The target was a DUF4326 domain-containing protein from Bosea.

Target sequence: MSAPIRLQLSRRKGFDLQAVSQATNGLDAINVARPSILGNPFIVGTHGTRAECVRLFLAICDGLVPLTLGDGVFEAARAYPYVVEAQTRRLKGKNLACWCTRPKPGEADLCHAAVLLGWVNNDDVETRRAALLPICEAVR

Starting nanobody (both chains numbered sequentially): EVQLVESGGGLVQAGESLRLSCAASGSSVRSLTVGWYRQPPGKQREGVAAIGSYDIELYAESVKGRFAISKANAKNTVYLQMNSLRPEDTAVYYCKVTDGKREYWGQGTQVTVSS

In silico complex, binder last:
């Protein structure tokens, strides 16, 4: 049984996410990039660097919202813990795909899809913390 | 059930520092999301700083660079270090924790900053 991984979407002609996912590790995939409801509401350039946007995404999954955000982004961010909770069973055990480039070996995957992988595949805080540690350290 | 005791408030002069403490019992602060909120005289309660279960820190823009939130897991206590205090920081400061289901609030501690 292979562990779920983060996949990169492609605009190349003939790209088939499910086919790539199955060929990689035999798991089904879910696209979590915007405009999906699971997309990162924090936009690189608008709300910060990639690391800052992932940091904010991790914070909203953890329920750390409204201290720093404007009204519109605030309302979307406030809803994310409930959205993630409602989607957990659907996402668990699946590869998750986004447009972000895959990280180099040894580098943290600064992508909200990588945060979601660690979140939905680990039910308790301590195992989840261990799974998310590389991202947490990189965005600190 | 989580119980919270705030301490460390007081009267200080502008430019001085205070450290607020929020001692928790009934659950580990390591696994909780903890926030500091304040209610200035005649105003609504507002968020000041928060630290999550993955140690990501958030700050209100008005306190960035002056306040620092931290956890001391061995003491099951969360701190708010408040530096370069200003009269507009005068408020009752509240500690709040959540385990994702329930919120628990402390009784509040008064901070008064005189010019």
């Amino acid at each position: 049984m292979s562990a779920p991984i983060r996949l990169q979407l492609s605009r190349r002609k003939g790209f088939d996410l499910q086919a790539v996912s199955q060929a990689t590790n035999g798991l089904d995939a879910i696209n979590v990039a915007r405009p999906s409801i699971l997309g990162n509401p924090f936009i690189v350039g608008t709300h910060g660097t990639r690391a800052e946007c992932v940091r904010l995404f991790l914070a909203i999954c953890d329920g750390l919202v409204p201290l720093t955000l404007g009204d519109g982004v605030f309302e979307a961010a406030r809803a994310y813990p409930y959205v993630v909770e409602a989607q957990t069973r659907r996402l668990k055990g699946k590869n998750l795909a986004c447009w972000c480039t895959r990280p180099k070996p040894g580098e943290a995957d600064l992508c909200h899809a990588a945060v979601l992988l660690g979140w939905v595949n680990n039910d308790d805080v301590e195992t989840r913390r261990a799974a998310l540690l590389p991202i947490c350290e990189a965005v600190r | 059930e989580v119980q919270l005791v705030e301490s460390g408030g007081g009267l200080v002069q502008a430019g001085e520092s205070l450290r607020l403490s929020c001692a928790a019992s009934g659950s580990s602060v390591r696994s909780l999301t903890v926030g500091w909120y304040r209610q200035p005289p005649g105003k609504q309660r507002e968020g000041v700083a928060a630290i999550g279960s993955y140690d990501i820190e958030l700050y209100a823009e008005s306190v960035k660079g002056r306040f620092a939130i931290s956890k001391a897991n061995a003491k099951n206590t969360v701190y708010l270090q408040m530096n370069s205090l200003r009269p507009e920081d005068t408020a009752v400061y509240y500690c709040k924790v959540t385990d994702g289901k329930r919120e628990y609030w402390g009784q509040g501690t008064q901070v008064t900053v005189s010019s």

All structures and binding effects described here were computed, and none should be taken as an experimental result.

Design 1 introduced R30Y/S31I/L58K into the starting nanobody, which served as the parent, the best design so far. In CDR1, R30 had formed a salt bridge with target E126 and lain against target R129, while S31 only grazed that helix. In CDR2, L58 had rested on target A59 and L64. The mutant was predicted to bind far more weakly than the parent. No reliable pose emerged. Losing the salt bridge and placing a charge on a nonpolar patch could both have contributed.

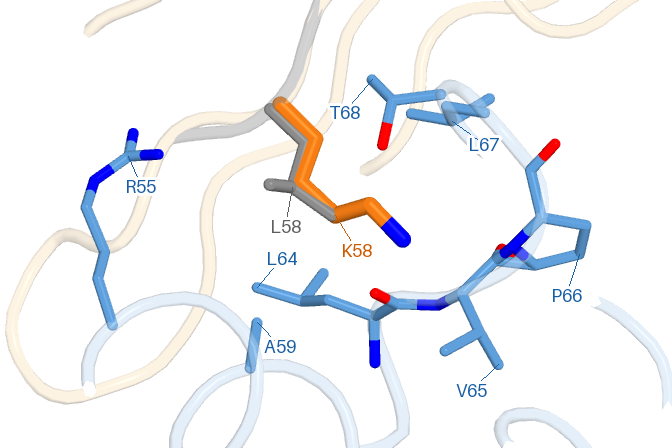
L58K (old side chain gray, new orange) overlaid on the parent's pose near target A59, L64 and L67 (blue). Only one of the repeated predictions is pictured each time, with dashes for its possible hydrogen bonds; some don't hold up in repeat predictions, and the text doesn't count them.

Design 2 carried R30T/S53L/Y54D. Besides R30, it replaced the CDR2 residues S53, which had hydrogen-bonded to target D62, and Y54, whose ring had lain among target D62, W119, R128, R129 and L132. Relative to the parent, the mutations sharply lowered predicted affinity. The model found no convincing placement. Leucine cannot make serine's side-chain hydrogen bond, and aspartate would put a negative charge near target D62, though neither effect was isolated.

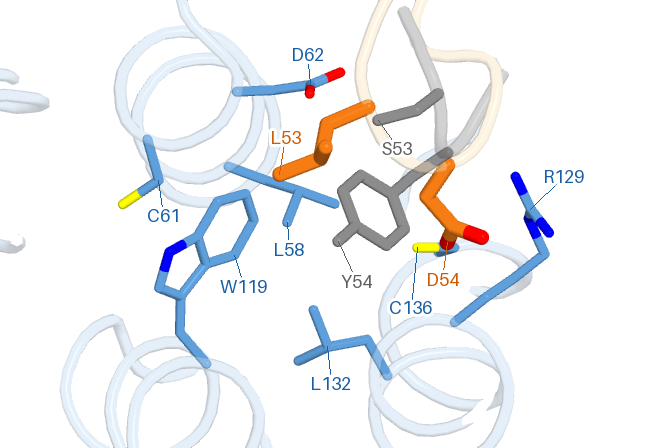
Y54D and S53L overlaid on the parent's pose near target D62, W119 and R129.

Design 3 combined G52I/Y54Q/L58I, all in CDR2. G52 had made only glancing contact with target D62 and L64, beside the packing supplied by Y54 and L58. The modelled complex was looser than the parent's. I52 met target L58, A59, D62 and L64, but Q54 touched only target C136, and binder I58 shifted to target L67. The added packing apparently did not make up for vacating the tyrosine's site.

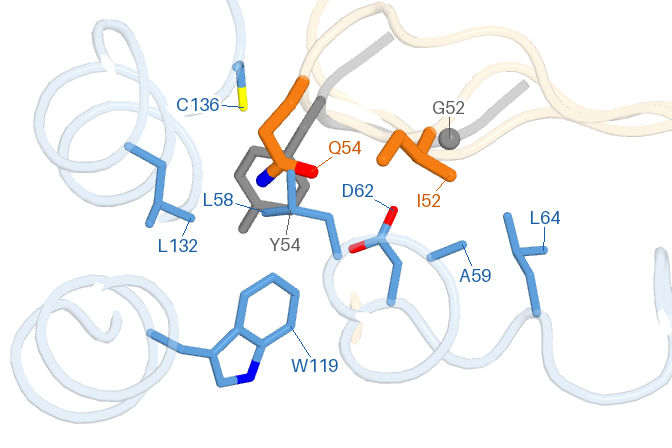
Y54Q and G52I with target D62, L64, W119 and C136.

Design 4 carried R30L/T33I/I56L. R30 had paired with target E126, T33 in CDR1 had touched target L64 and hydrogen-bonded to the target D62 backbone, and I56 in CDR2 had leaned on target R55 and L58. The predicted effect on binding was unfavorable. L30 merely brushed target R129, I33 covered target G63 and L64, and L56 retained only target L58. Binder Y54 also lost target L132. The missing salt bridge was one plausible cause among several.

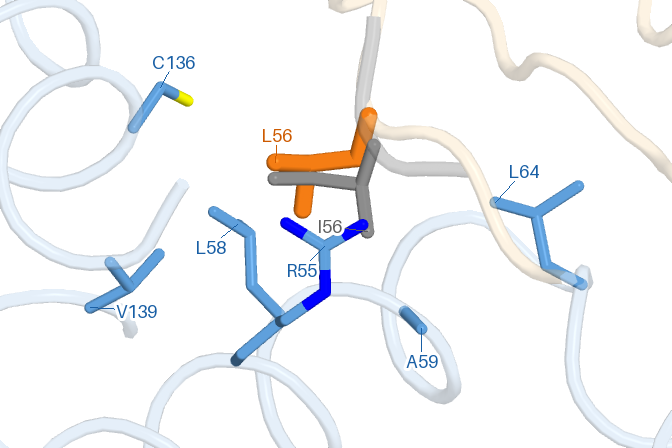
I56L with target R55, L58 and A59.

Design 5 paired Y54D/L58M, replacing the ring beside target W119 and the leucine on target A59 and L64. This binder was expected to hold the target much less well than the parent, and it had no dependable pose. Methionine preserves nonpolar character, so exchanging the ring for a small acid seemed the likelier cause.

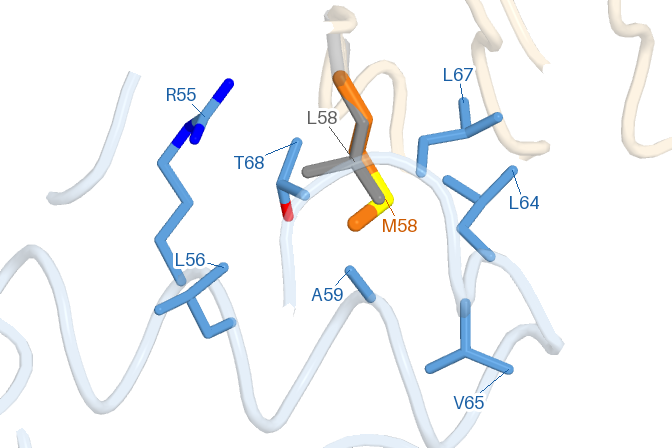
L58M overlaid on the parent's pose near target A59, L64 and L67.

Design 6 carried S31R/I56L. S31 had sat at the edge of target V125, E126 and R129, and I56 against target R55 and L58. With the parent as the baseline, computed affinity fell. R31 only skimmed target V125 and did not pair with target E126. L56 kept the isoleucine's partners, and binder D55 gained a salt bridge with target R129, so the contacts did not explain the decline.

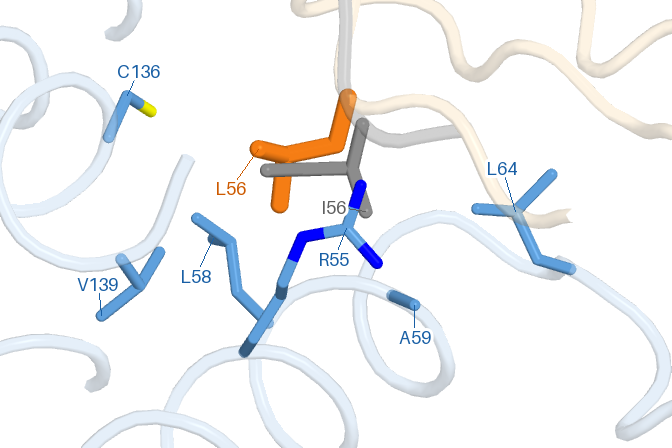
I56L with target R55, L58 and V139.

Design 7 combined I51L/Y54R/L58I in CDR2. I51 had scarcely reached target L64, whereas Y54 and L58 had both been well engaged. The complex was predicted to be far looser than the parent's, and no pose could be trusted. An arginine at position 54 might have been repelled by target R128 and R129. More generally, every design lacking this tyrosine had fared poorly, whether the substitute was acidic, neutral or basic, although each had other mutations too.

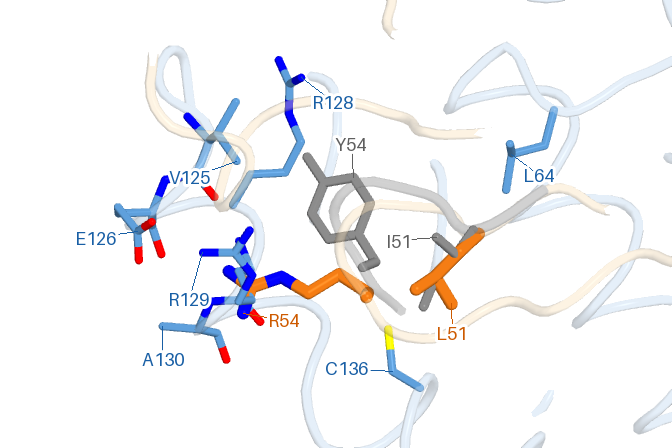
Y54R and I51L overlaid on the parent's pose near target L64, R128 and R129.

Design 8 carried G52A alone, at the glycine lying just within reach of target D62 and L64. The computed effect on binding was strongly unfavorable. A single added methyl group left the model without a credible pose. Crowding alone was an incomplete explanation, since the larger isoleucine had been accommodated in design 3. The loop may have depended on a backbone shape that glycine adopts most easily.

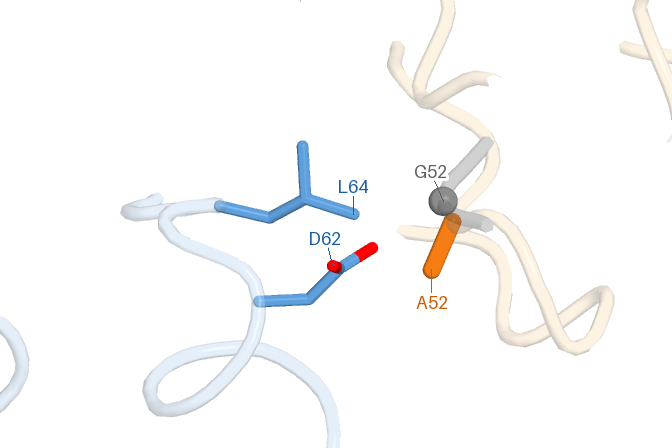
G52A with target D62 and L64.

Design 9 carried Y59D. This tyrosine, at the end of CDR2, had lightly touched target L67 and T68. The mutant was predicted to bind about as well as the parent, which was retained. D59 made no persistent target contact, suggesting that the ring had contributed little.

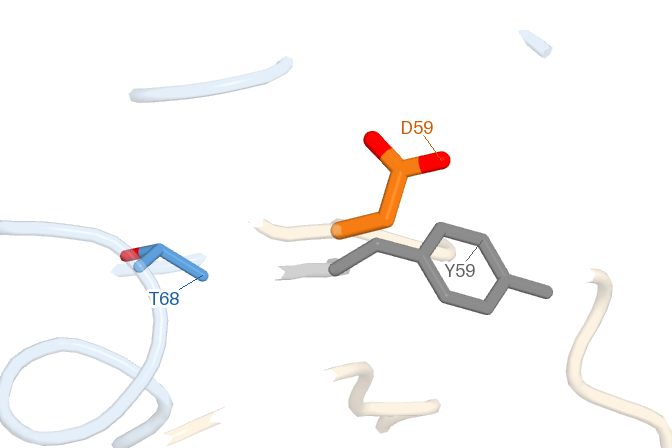
Y59D with target T68.

Design 10 combined R30S/T33S/G52F, altering the arginine paired with target E126, the threonine on target L64 and the glycine near target D62. Against the parent, modelled affinity dropped steeply, and the binder's placement was uncertain. Given design 8, loss of the glycine might have sufficed, although the salt bridge was removed as well.

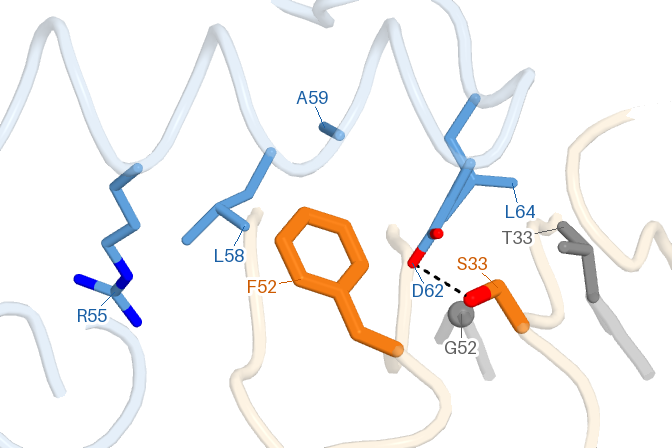
G52F and T33S with target A59, D62 and L64.

Design 11 carried A50L. This alanine, at the start of CDR2, had hardly reached target L64 and L67. The complex was predicted to be tighter than the parent's, and the design became the new parent. L50 packed against both target leucines. The longer nonpolar side chain probably filled a gap and shielded their hydrophobic surface from water.

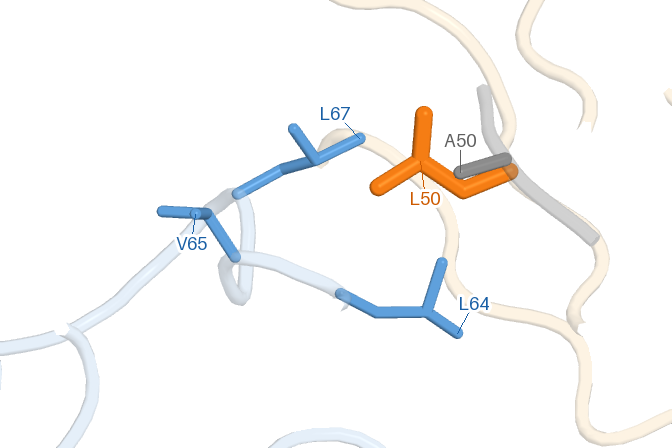
A50L with target L64, V65 and L67.

Design 12 added T33V/S53R. In this parent, T33 had rested on target L64, and S53 had hydrogen-bonded to target D62 through its side chain and to target D62 and R129 through its backbone. The predicted effect was favorable, and both mutations were carried forward. V33 stayed on target L64, while R53 kept the backbone bonds and formed a salt bridge with target D62. Binder Y54 gained target V125, and binder I56 lost target L58. The new charge pair may have outweighed the arginine's closeness to target R128, but valine's share was not separated.

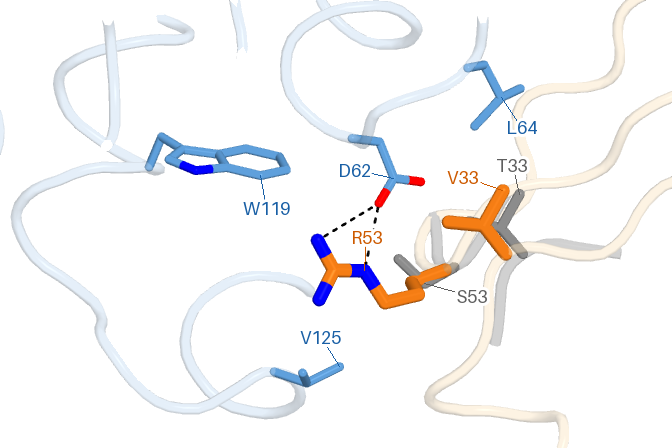
S53R and T33V with target D62, L64 and W119.

Design 13 added S31Y/V33L/D55W. Neither S31 nor the CDR2 residue D55 had held a lasting target contact in the parent, and V33 had touched target L64. The mutant was predicted to bind better and became the parent. Y31 lay on target V125 and hydrogen-bonded to target E126, L33 spread over target D62, G63 and L64, and W55 covered target R129, L133, C136 and R140. Binder R53 gained a hydrogen bond to the target D62 backbone and was no longer close to target R128, while binder I56 regained target L58. The larger side chains likely buried more surface, though no single mutation could be credited.

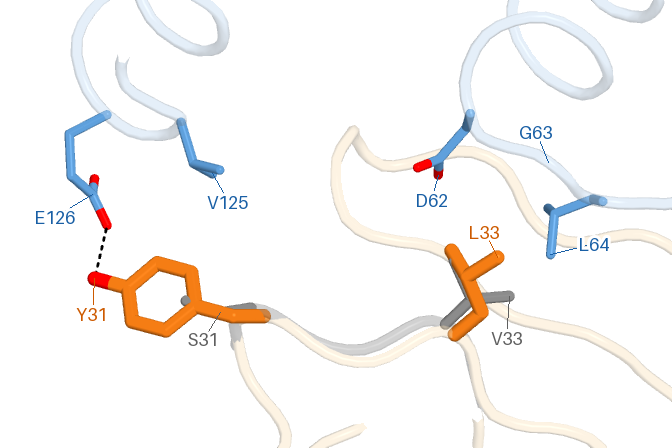
V33L and S31Y with target G63, L64, V125 and E126.

Design 14 carried R53D, at the arginine that had held target D62 by a salt bridge and hydrogen bonds. Compared with the parent, predicted affinity fell greatly. D53 retained the bonds made by its own backbone but set a negative charge beside target D62. Binder R30 lost its packing on target R129, and binder Y54 lost target V125 and a hydrogen bond to target R128. Replacing attraction with repulsion probably unsettled these neighbors.

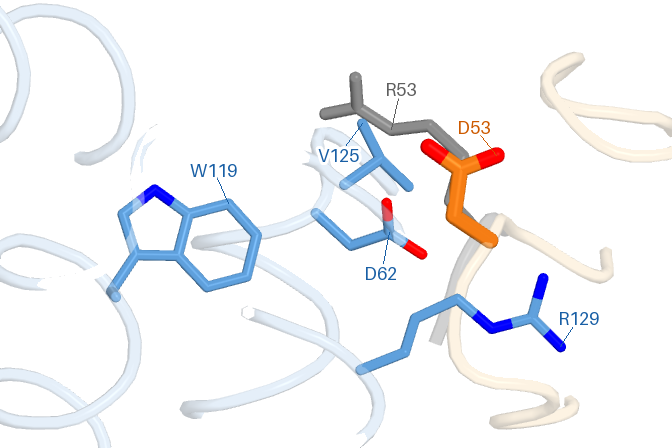
R53D with target D62, W119 and R129.

Design 15 carried Y59R, where the tyrosine had only grazed target L67. The modelled complex was about as tight as the parent's, and the mutation was not kept. R59 made the same faint contact. Tolerance of either charge suggested that this position lay outside the working interface.

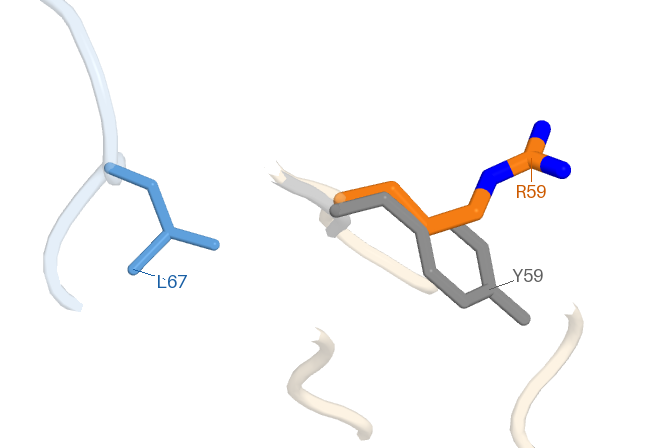
Y59R with target L67.

Design 16 carried R53Y, again replacing the partner of target D62. The predicted effect on binding was markedly unfavorable, and no well-defined pose was obtained. Tyrosine could not form the salt bridge, and its rigid ring may have fitted poorly where a small serine or flexible arginine had reached the aspartate.

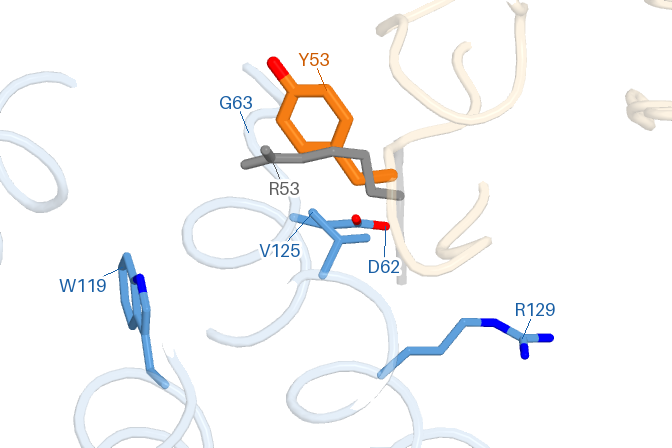
R53Y with target D62, G63 and W119.

The best design overall was design 13, which differed from the start by S31Y/T33L/A50L/S53R/D55W. It was predicted to bind far better than the starting nanobody, with a confidently modelled interface.

Final sequence: EVQLVESGGGLVQAGESLRLSCAASGSSVRYLLVGWYRQPPGKQREGVALIGRYWIELYAESVKGRFAISKANAKNTVYLQMNSLRPEDTAVYYCKVTDGKREYWGQGTQVTVSS

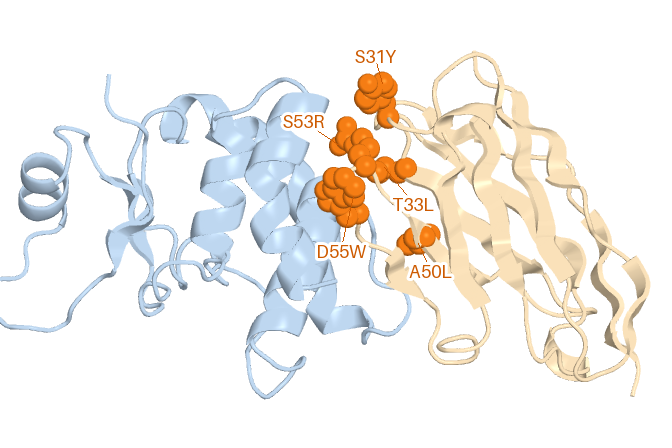
The final complex, with the target pale blue, the binder pale orange and side chains differing from the start as orange spheres.

The predictions favored a binder that engaged the target's acidic residues and covered the nonpolar surface around them, mainly through CDR2. Single mutations gave the clearest support to leucine at binder position 50 against target L64 and L67, glycine at 52, and arginine at 53 facing target D62. Combined mutations supported keeping Y54 beside target W119, R128 and R129, and R30 paired with target E126. They also favored aromatic rings at binder position 31, on target V125 and E126, and at 55, on target L133 and C136. Aliphatic side chains at binder positions 33, 56 and 58 completed the interface along the target stretch from R55 to P66, while binder position 59 accepted either charge. The predictions argued against adding a side chain at binder position 52, placing aspartate or tyrosine at 53, and trading the ring at 54 for a polar or charged residue.